The site on the target, the major tail protein from Blautia obeum, sets a mixed chemical problem. One target strand, running from Ile31 to Tyr39, offers backbone groups that need hydrogen-bonding partners and is lined with small polar side chains such as Ser32, Thr33 and Thr34. Beside it lie a greasy patch (Phe109 and Val111), an acidic patch (Asp64 and Glu66) and several basic residues (Arg112, Lys114 and Lys151). A binder has to satisfy all of these at once.

The starting design, a 63-residue minibinder, laid its third strand along that target strand. Backbone hydrogen bonds joined binder Thr56, Val58 and Val60 to target Val35, Thr33 and Ile31. Its first helix reached the acidic patch, where binder Arg18 formed a salt bridge with target Glu66.

Structures and shifts in binding alike came from computation, not from experiment. Each variant was compared with the template, the best design so far, and a replacement entered the template only if predicted binding improved.

Target sequence: MAFYGANTPVIAKYNVDTDTYSEGMVLAKLISTTVNPTYKEGSLAADDDSQSEYEKQFSYASVDAETDTVPIEAGKVMFGYQVGTGSGDDKDELTFGGDDQANYIGYGFVVRQKIHGAYSFVAIWLKKVLFTLSEESYTTAGDNIQFTGSKISGRATVTNKNKWKNQKTFGTQEEAIAYLKKKANITETESV
Starting design: SDEDEEAFRAALARALRRFGLPPDPKILRQYFDVDEDGRDIIFSAQVLNADGNTVTIVAVQPR

## p.Ser44Pro

Ser44 sits on the binder's second strand, where its side chain hydrogen-bonded to the backbone of target Arg112. Proline took its place. The variant showed a predicted loss, and the template was kept. Pro44 packed against target Val111 instead, while binder Tyr31 and Ile42 both lost their packing on Arg112. Proline's side chain cannot hydrogen-bond, so the missing bond to Arg112 probably contributed.

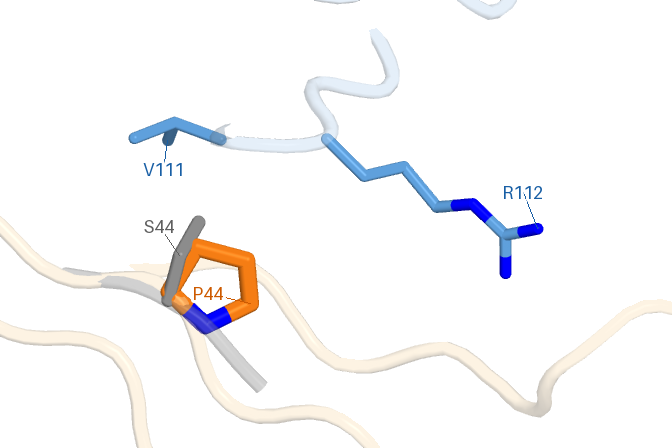
Close-up of p.Ser44Pro, with the old side chain in gray, the new one in orange and target residues Val111 and Arg112 in blue. Only one of the repeated predictions is pictured each time, with dashes for its possible hydrogen bonds; a bond that most other predictions lack is treated as absent in the text.

## p.Val58Glu

Val58 lies in the middle of the binder's third strand. Its backbone paired with that of target Thr33, and its side chain packed on target Phe109 and Val111. Glutamate was substituted here. Predicted binding was far weaker, and the template stood. The model gave no dependable placement for this variant, so its contacts cannot be read. A likely reason is that a charged side chain is poorly suited to a greasy patch.

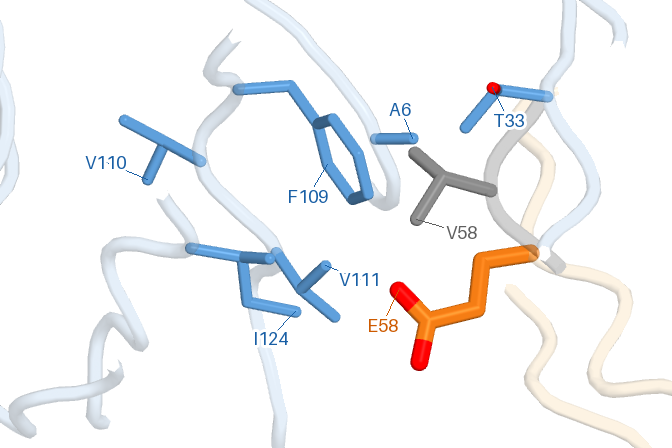
Close-up of p.Val58Glu, with target residues Ala6, Thr33, Phe109, Val110, Val111 and Ile124.

## p.Leu21Glu

Leu21, in the loop after the binder's first helix, made only light contact with target Thr34 and Asn36. The replacement was glutamate. This was computed to be unfavorable, and the template did not change. Glu21 did hydrogen-bond to target Asn36, but it also brought a negative charge close to target Asp64, and repulsion between the two may explain the loss. Nearby, binder Asn53 took over the hydrogen bond to Asn36 that Asn49 had made, and gave up its packing on target Tyr39.

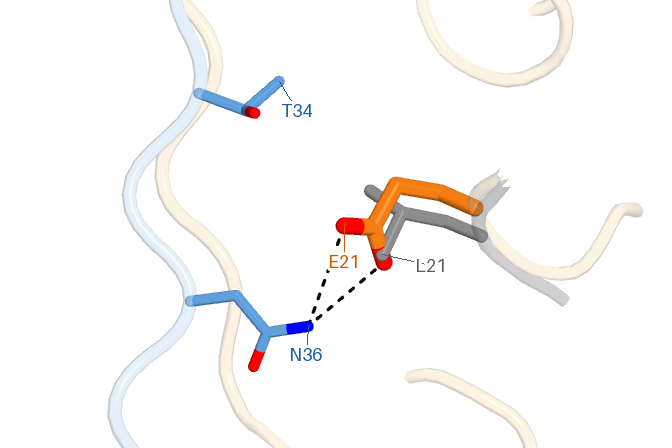
Close-up of p.Leu21Glu, with target residues Thr34 and Asn36.

## p.Ala59Arg

Ala59, on the binder's third strand, packed its small side chain on target Ser32. Arginine was introduced in its place. Predicted binding was essentially unchanged, so the template was retained. Arg59 still packed on Ser32 and added a salt bridge with target Glu66, while binder Phe19 lost its contact with target Ala65. The new charge pairing suits an acidic patch, yet it brought no net benefit, perhaps because binder Arg18 already served Glu66.

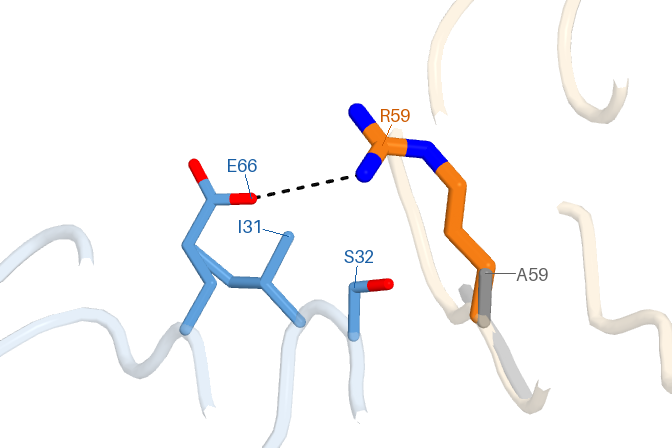
Close-up of p.Ala59Arg, with target residues Ile31, Ser32 and Glu66.

## p.Val55Ser

Val55 is also on the third strand, and there it packed on target Asn36. Serine replaced it. The result was a predicted loss, which left the template as it was. Ser55 kept the packing and gained a hydrogen bond to Asn36, so the listed contacts alone would not have foretold a loss. Serine is smaller and less greasy than valine, and the hydrogen bond may not have made up for that.

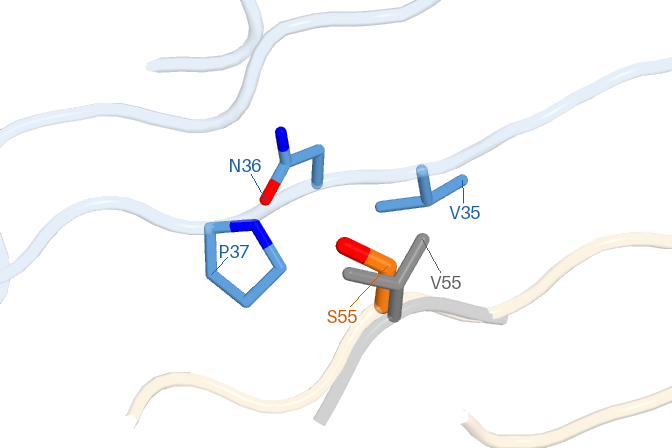
Close-up of p.Val55Ser, with target residues Val35, Asn36 and Pro37.

## p.Ser44Ile

This variant returned to Ser44, whose side chain hydrogen-bonded to the backbone of target Arg112, and put isoleucine there. Predicted binding was weaker, and the template remained in place. Ile44 packed on target Val111, as proline had, and binder Ile42 again lost its packing on Arg112. Greasy contact with Val111 evidently did not offset the change in the model; the lost hydrogen bond is again a plausible contributor.

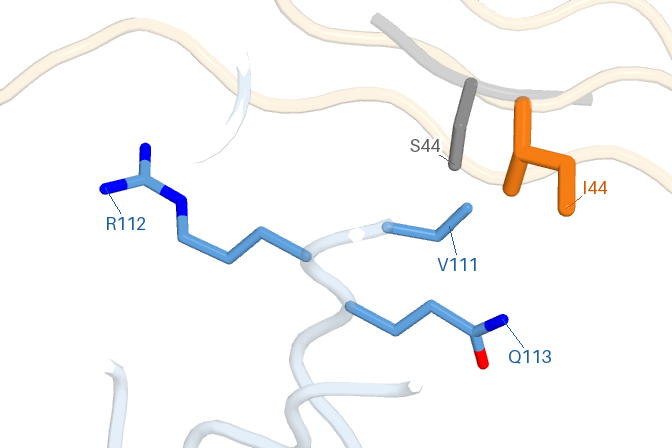
Close-up of p.Ser44Ile, with target residues Val111, Arg112 and Gln113.

## p.Val34Lys

Val34, on the binder's first strand, had no lasting contact with the target. Lysine was placed there. The computed effect was negligible, and the template carried on unaltered. Lys34 came only fleetingly near target Phe3. A side chain with so little to touch, before or after, would be expected to matter little.

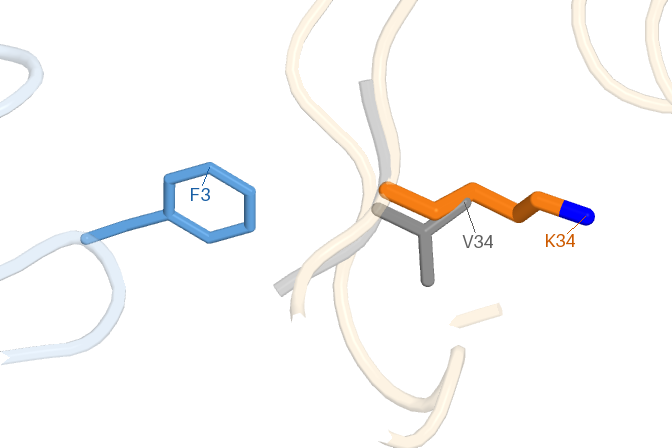
Close-up of p.Val34Lys, with target residue Phe3.

## p.Ile57Thr

Ile57, on the third strand next to Val58, packed on target Thr34. It was exchanged for threonine. The variant suffered a large predicted loss, and the template was not updated. No trustworthy arrangement of the complex emerged, so there are no new contacts to interpret. Threonine is smaller and more polar than isoleucine, and losing greasy bulk here is the likeliest cause.

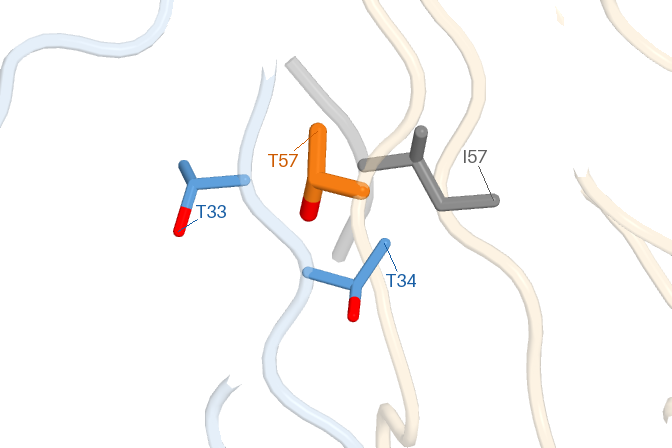
Close-up of p.Ile57Thr, with the variant laid onto the earlier design's pose and target residues Thr33 and Thr34.

## p.Leu21Val

At Leu21, the loop residue that lightly touched target Thr34 and Asn36, valine was tried next. Predicted binding fell sharply, and the template stayed put. Val21 held no lasting contact with the target. The disturbance also reached the neighboring helix: binder Arg18 lost its backbone hydrogen bond to target Lys151, and binder Phe19 lost its packing on Ala65 and Lys151. The shorter side chain may simply fall short of the target, but the contacts do not explain why this mild change cost more than glutamate did.

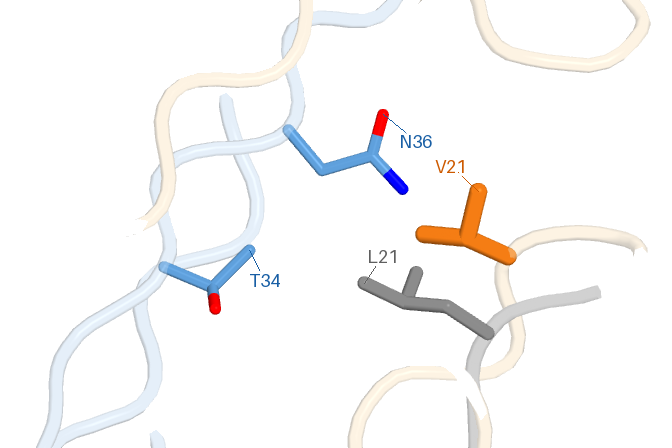
Close-up of p.Leu21Val, with target residues Thr34 and Asn36.

## p.Ser44Asn

Asparagine was the third residue placed at Ser44, again in exchange for a side chain hydrogen-bonded to the backbone of target Arg112. It was computed to be unfavorable, and the template was left alone. Asn44 kept that hydrogen bond and added packing on target Val111, while binder Asp33 gained a hydrogen bond to target Tyr119. A lost hydrogen bond therefore cannot be the whole story at this position. All three replacements were larger than serine, so limited room is a reasonable suspicion.

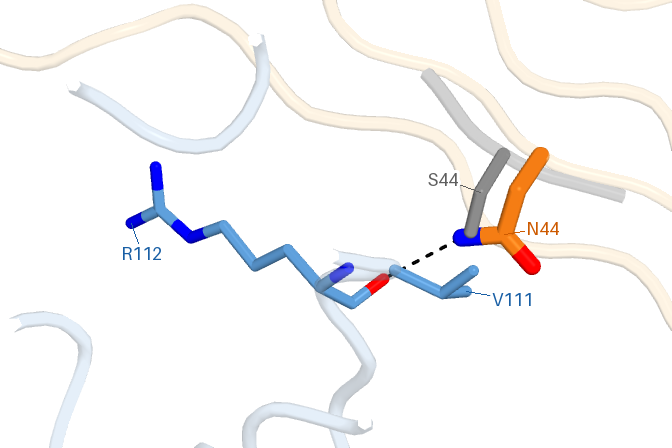
Close-up of p.Ser44Asn, with target residues Val111 and Arg112.

## p.Val58Asn

Val58, paired through its backbone with target Thr33 and packed on Phe109 and Val111, was next replaced by asparagine. A large predicted loss followed, and the template was unchanged. As with glutamate, the model could not place the complex reliably. Asparagine carries no charge, so polarity alone appears to be poorly tolerated against this greasy patch.

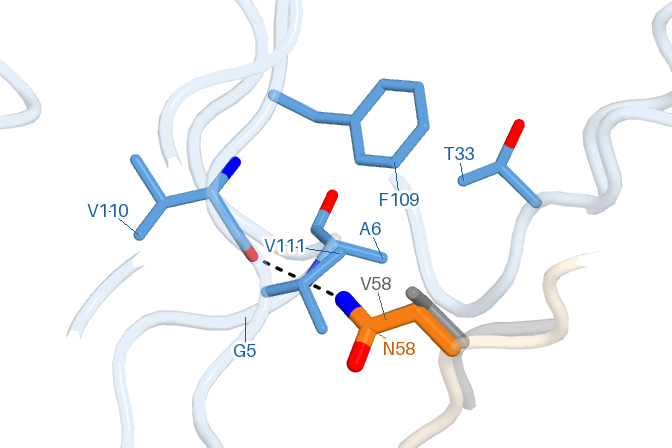
Close-up of p.Val58Asn, with target residues Gly5, Ala6, Thr33, Phe109, Val110 and Val111.

## p.Ile42Val

Ile42, on the binder's second strand, packed on target Phe3 and Arg112. Valine was substituted. Predicted binding stayed about level, and the template was kept. Val42 made no lasting contact with the target, as might be expected of a shorter side chain. That the loss of both contacts cost so little suggests they contributed little to the prediction.

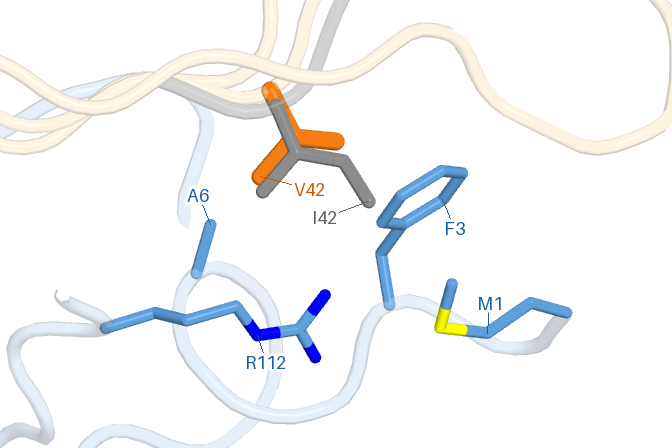
Close-up of p.Ile42Val, with target residues Met1, Phe3, Ala6 and Arg112.

## p.Glu36Gly

Glu36, in a binder loop, brushed against target Met1 and nothing more. Glycine replaced it. No meaningful change was predicted, and the template stood. Gly36 has no side chain and touched nothing consistently. The original contact was slight, so there was little to lose.

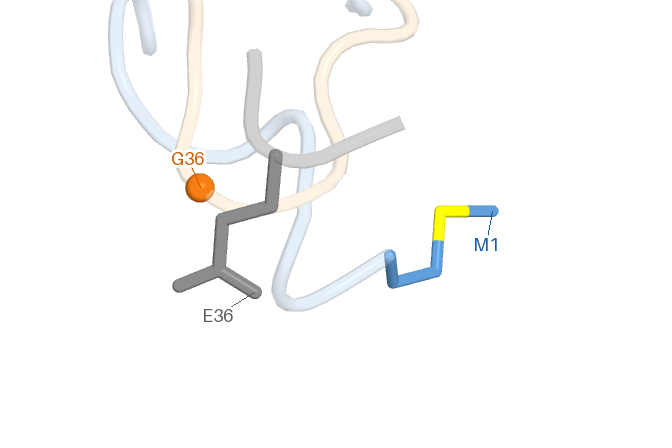
Close-up of p.Glu36Gly, with target residue Met1.

## p.Arg29Met

Arg29, on the first strand, hydrogen-bonded to target Gln113 and packed on target Ile115. Methionine took over the position. The variant was computed to be about equal to the template, which was therefore retained. Met29 packed on Gln113 in place of the hydrogen bond, and binder Arg18 lost its backbone hydrogen bond to target Lys151. Packing by the flexible, greasy side chain may have roughly balanced what was given up.

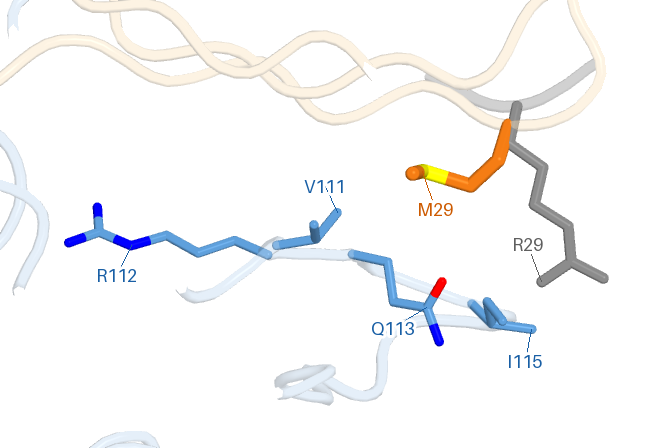
Close-up of p.Arg29Met, with target residues Val111, Arg112, Gln113 and Ile115.

## p.Phe19His

Phe19, on the binder's first helix, packed on target Ser32, Thr34, Asp64, Ala65 and Lys151. Histidine was put in its place. Here there was a predicted gain, and the variant became the new template. His19 hydrogen-bonded to Ser32 and Asp64 while still packing on Thr34, Asp64 and Ala65. Binder Leu21 now packed on Thr34, and binder Tyr31 lost its contact with target Lys114. Histidine is aromatic like phenylalanine but can also hydrogen-bond, which probably suits these polar neighbors better.

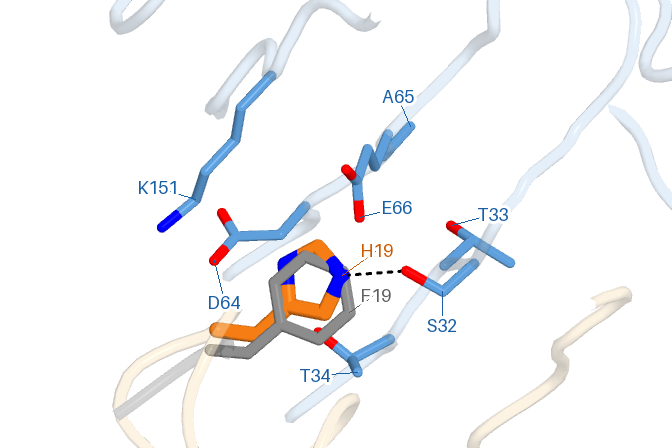
Close-up of p.Phe19His, with target residues Ser32, Thr33, Thr34, Asp64, Ala65, Glu66 and Lys151.

## p.Val58Leu

With His19 now in the template, Val58 was replaced by leucine. The valine paired its backbone with target Thr33 and packed on Phe109 and Val111. Predicted binding was weaker, and the His19 template was kept. Leu58 preserved the backbone pairing and packed on Thr33 and Phe109, but no longer on Val111. Leucine is as greasy as valine but larger, so size as well as polarity seems to count here.

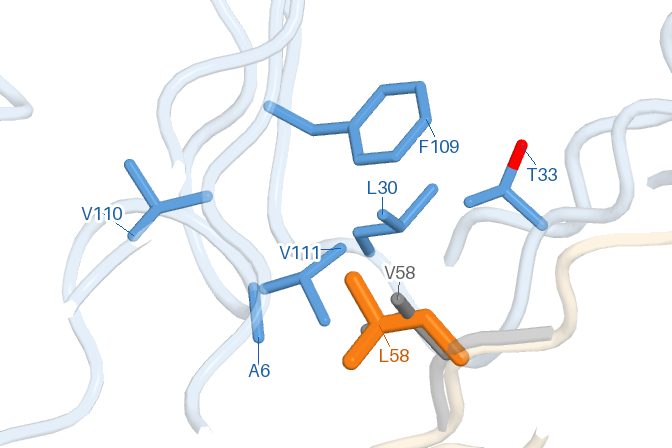
Close-up of p.Val58Leu, with target residues Ala6, Leu30, Thr33, Phe109, Val110 and Val111.

## p.Gln61Leu

Gln61, near the end of the third strand, made slight contact with target Ile31. Leucine was installed instead. The prediction barely moved, and the His19 template continued. Leu61 touched Ile31 just as lightly, while binder Tyr31 packed on target Lys114. With the local contact so similar, a neutral result is unsurprising.

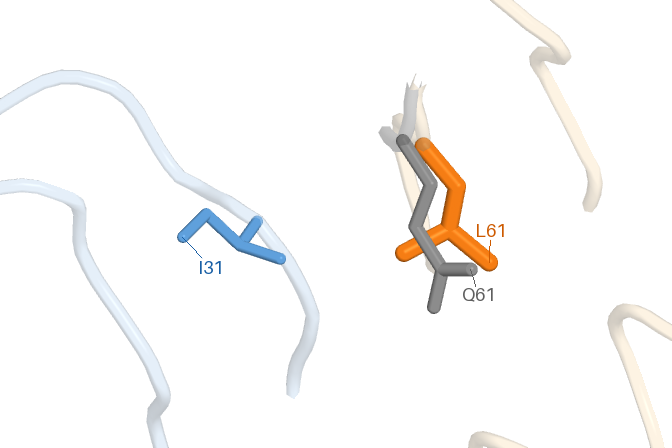
Close-up of p.Gln61Leu, with target residue Ile31.

## p.Ala59Gly

Ala59, which packed on target Ser32, was revisited in the His19 template, this time with glycine. The variant gave a predicted gain and was adopted as the template. The backbone of Gly59 hydrogen-bonded to target Asn7, and binder His19 added packing on target Glu66 and Lys151. Binder Tyr31 also packed on Lys114, while binder Arg29 lost its contact with Ile115. Removing the small side chain may have let the strand and helix settle closer to the target, though the contacts do not prove it.

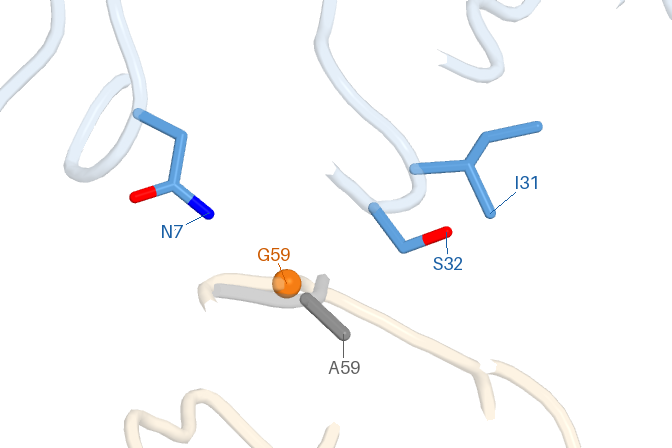
Close-up of p.Ala59Gly, with target residues Asn7, Ile31 and Ser32.

## The resulting design

The best design overall carried two replacements, p.Phe19His and p.Ala59Gly, and showed a large predicted gain over the start. Its modelled interface was confident, and it kept the backbone pairing along the target strand.

Final design: SDEDEEAFRAALARALRRHGLPPDPKILRQYFDVDEDGRDIIFSAQVLNADGNTVTIVGVQPR

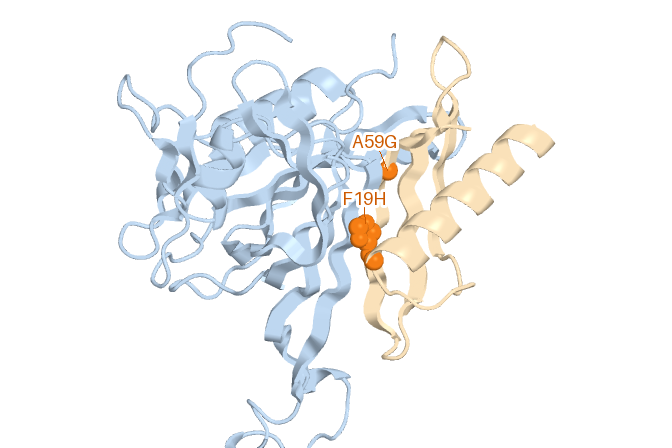
The whole final complex, with the target in pale blue, the binder in pale orange and the side chains that differ from the start as orange spheres.

## What this target favors in a binder

The predictions favor a binder strand paired with target residues 31 to 35 and carrying compact, greasy side chains. Position 58 mattered most clearly: valine suited target Phe109 and Val111, leucine was weaker, and glutamate and asparagine were far worse. Position 57 favored isoleucine over threonine, and position 55 valine over serine, each on the strength of a single test.

At position 44, serine was preferred to proline, isoleucine and asparagine. A small side chain that can hydrogen-bond to the backbone of Arg112 fits all three results. At position 21, leucine was better than glutamate or valine, which argues against both added negative charge near Asp64 and a shorter greasy side chain.

Facing Ser32, Thr34 and Asp64, position 19 favored an aromatic side chain that can also hydrogen-bond. Position 59 favored glycine, but that was tested only alongside His19, whereas arginine was neutral alongside Phe19. The two results are therefore not strictly comparable. Arg14 and Arg18 both formed salt bridges with Glu66 in the final model. Basic residues make chemical sense there, although neither was varied.

Positions 29, 34, 36, 42 and 61 each tolerated the one replacement tried, which makes them reasonable places to adjust other properties. The main things to avoid are polar or charged groups against Phe109 and Val111, loss of greasy bulk along the central strand, and larger side chains at position 44.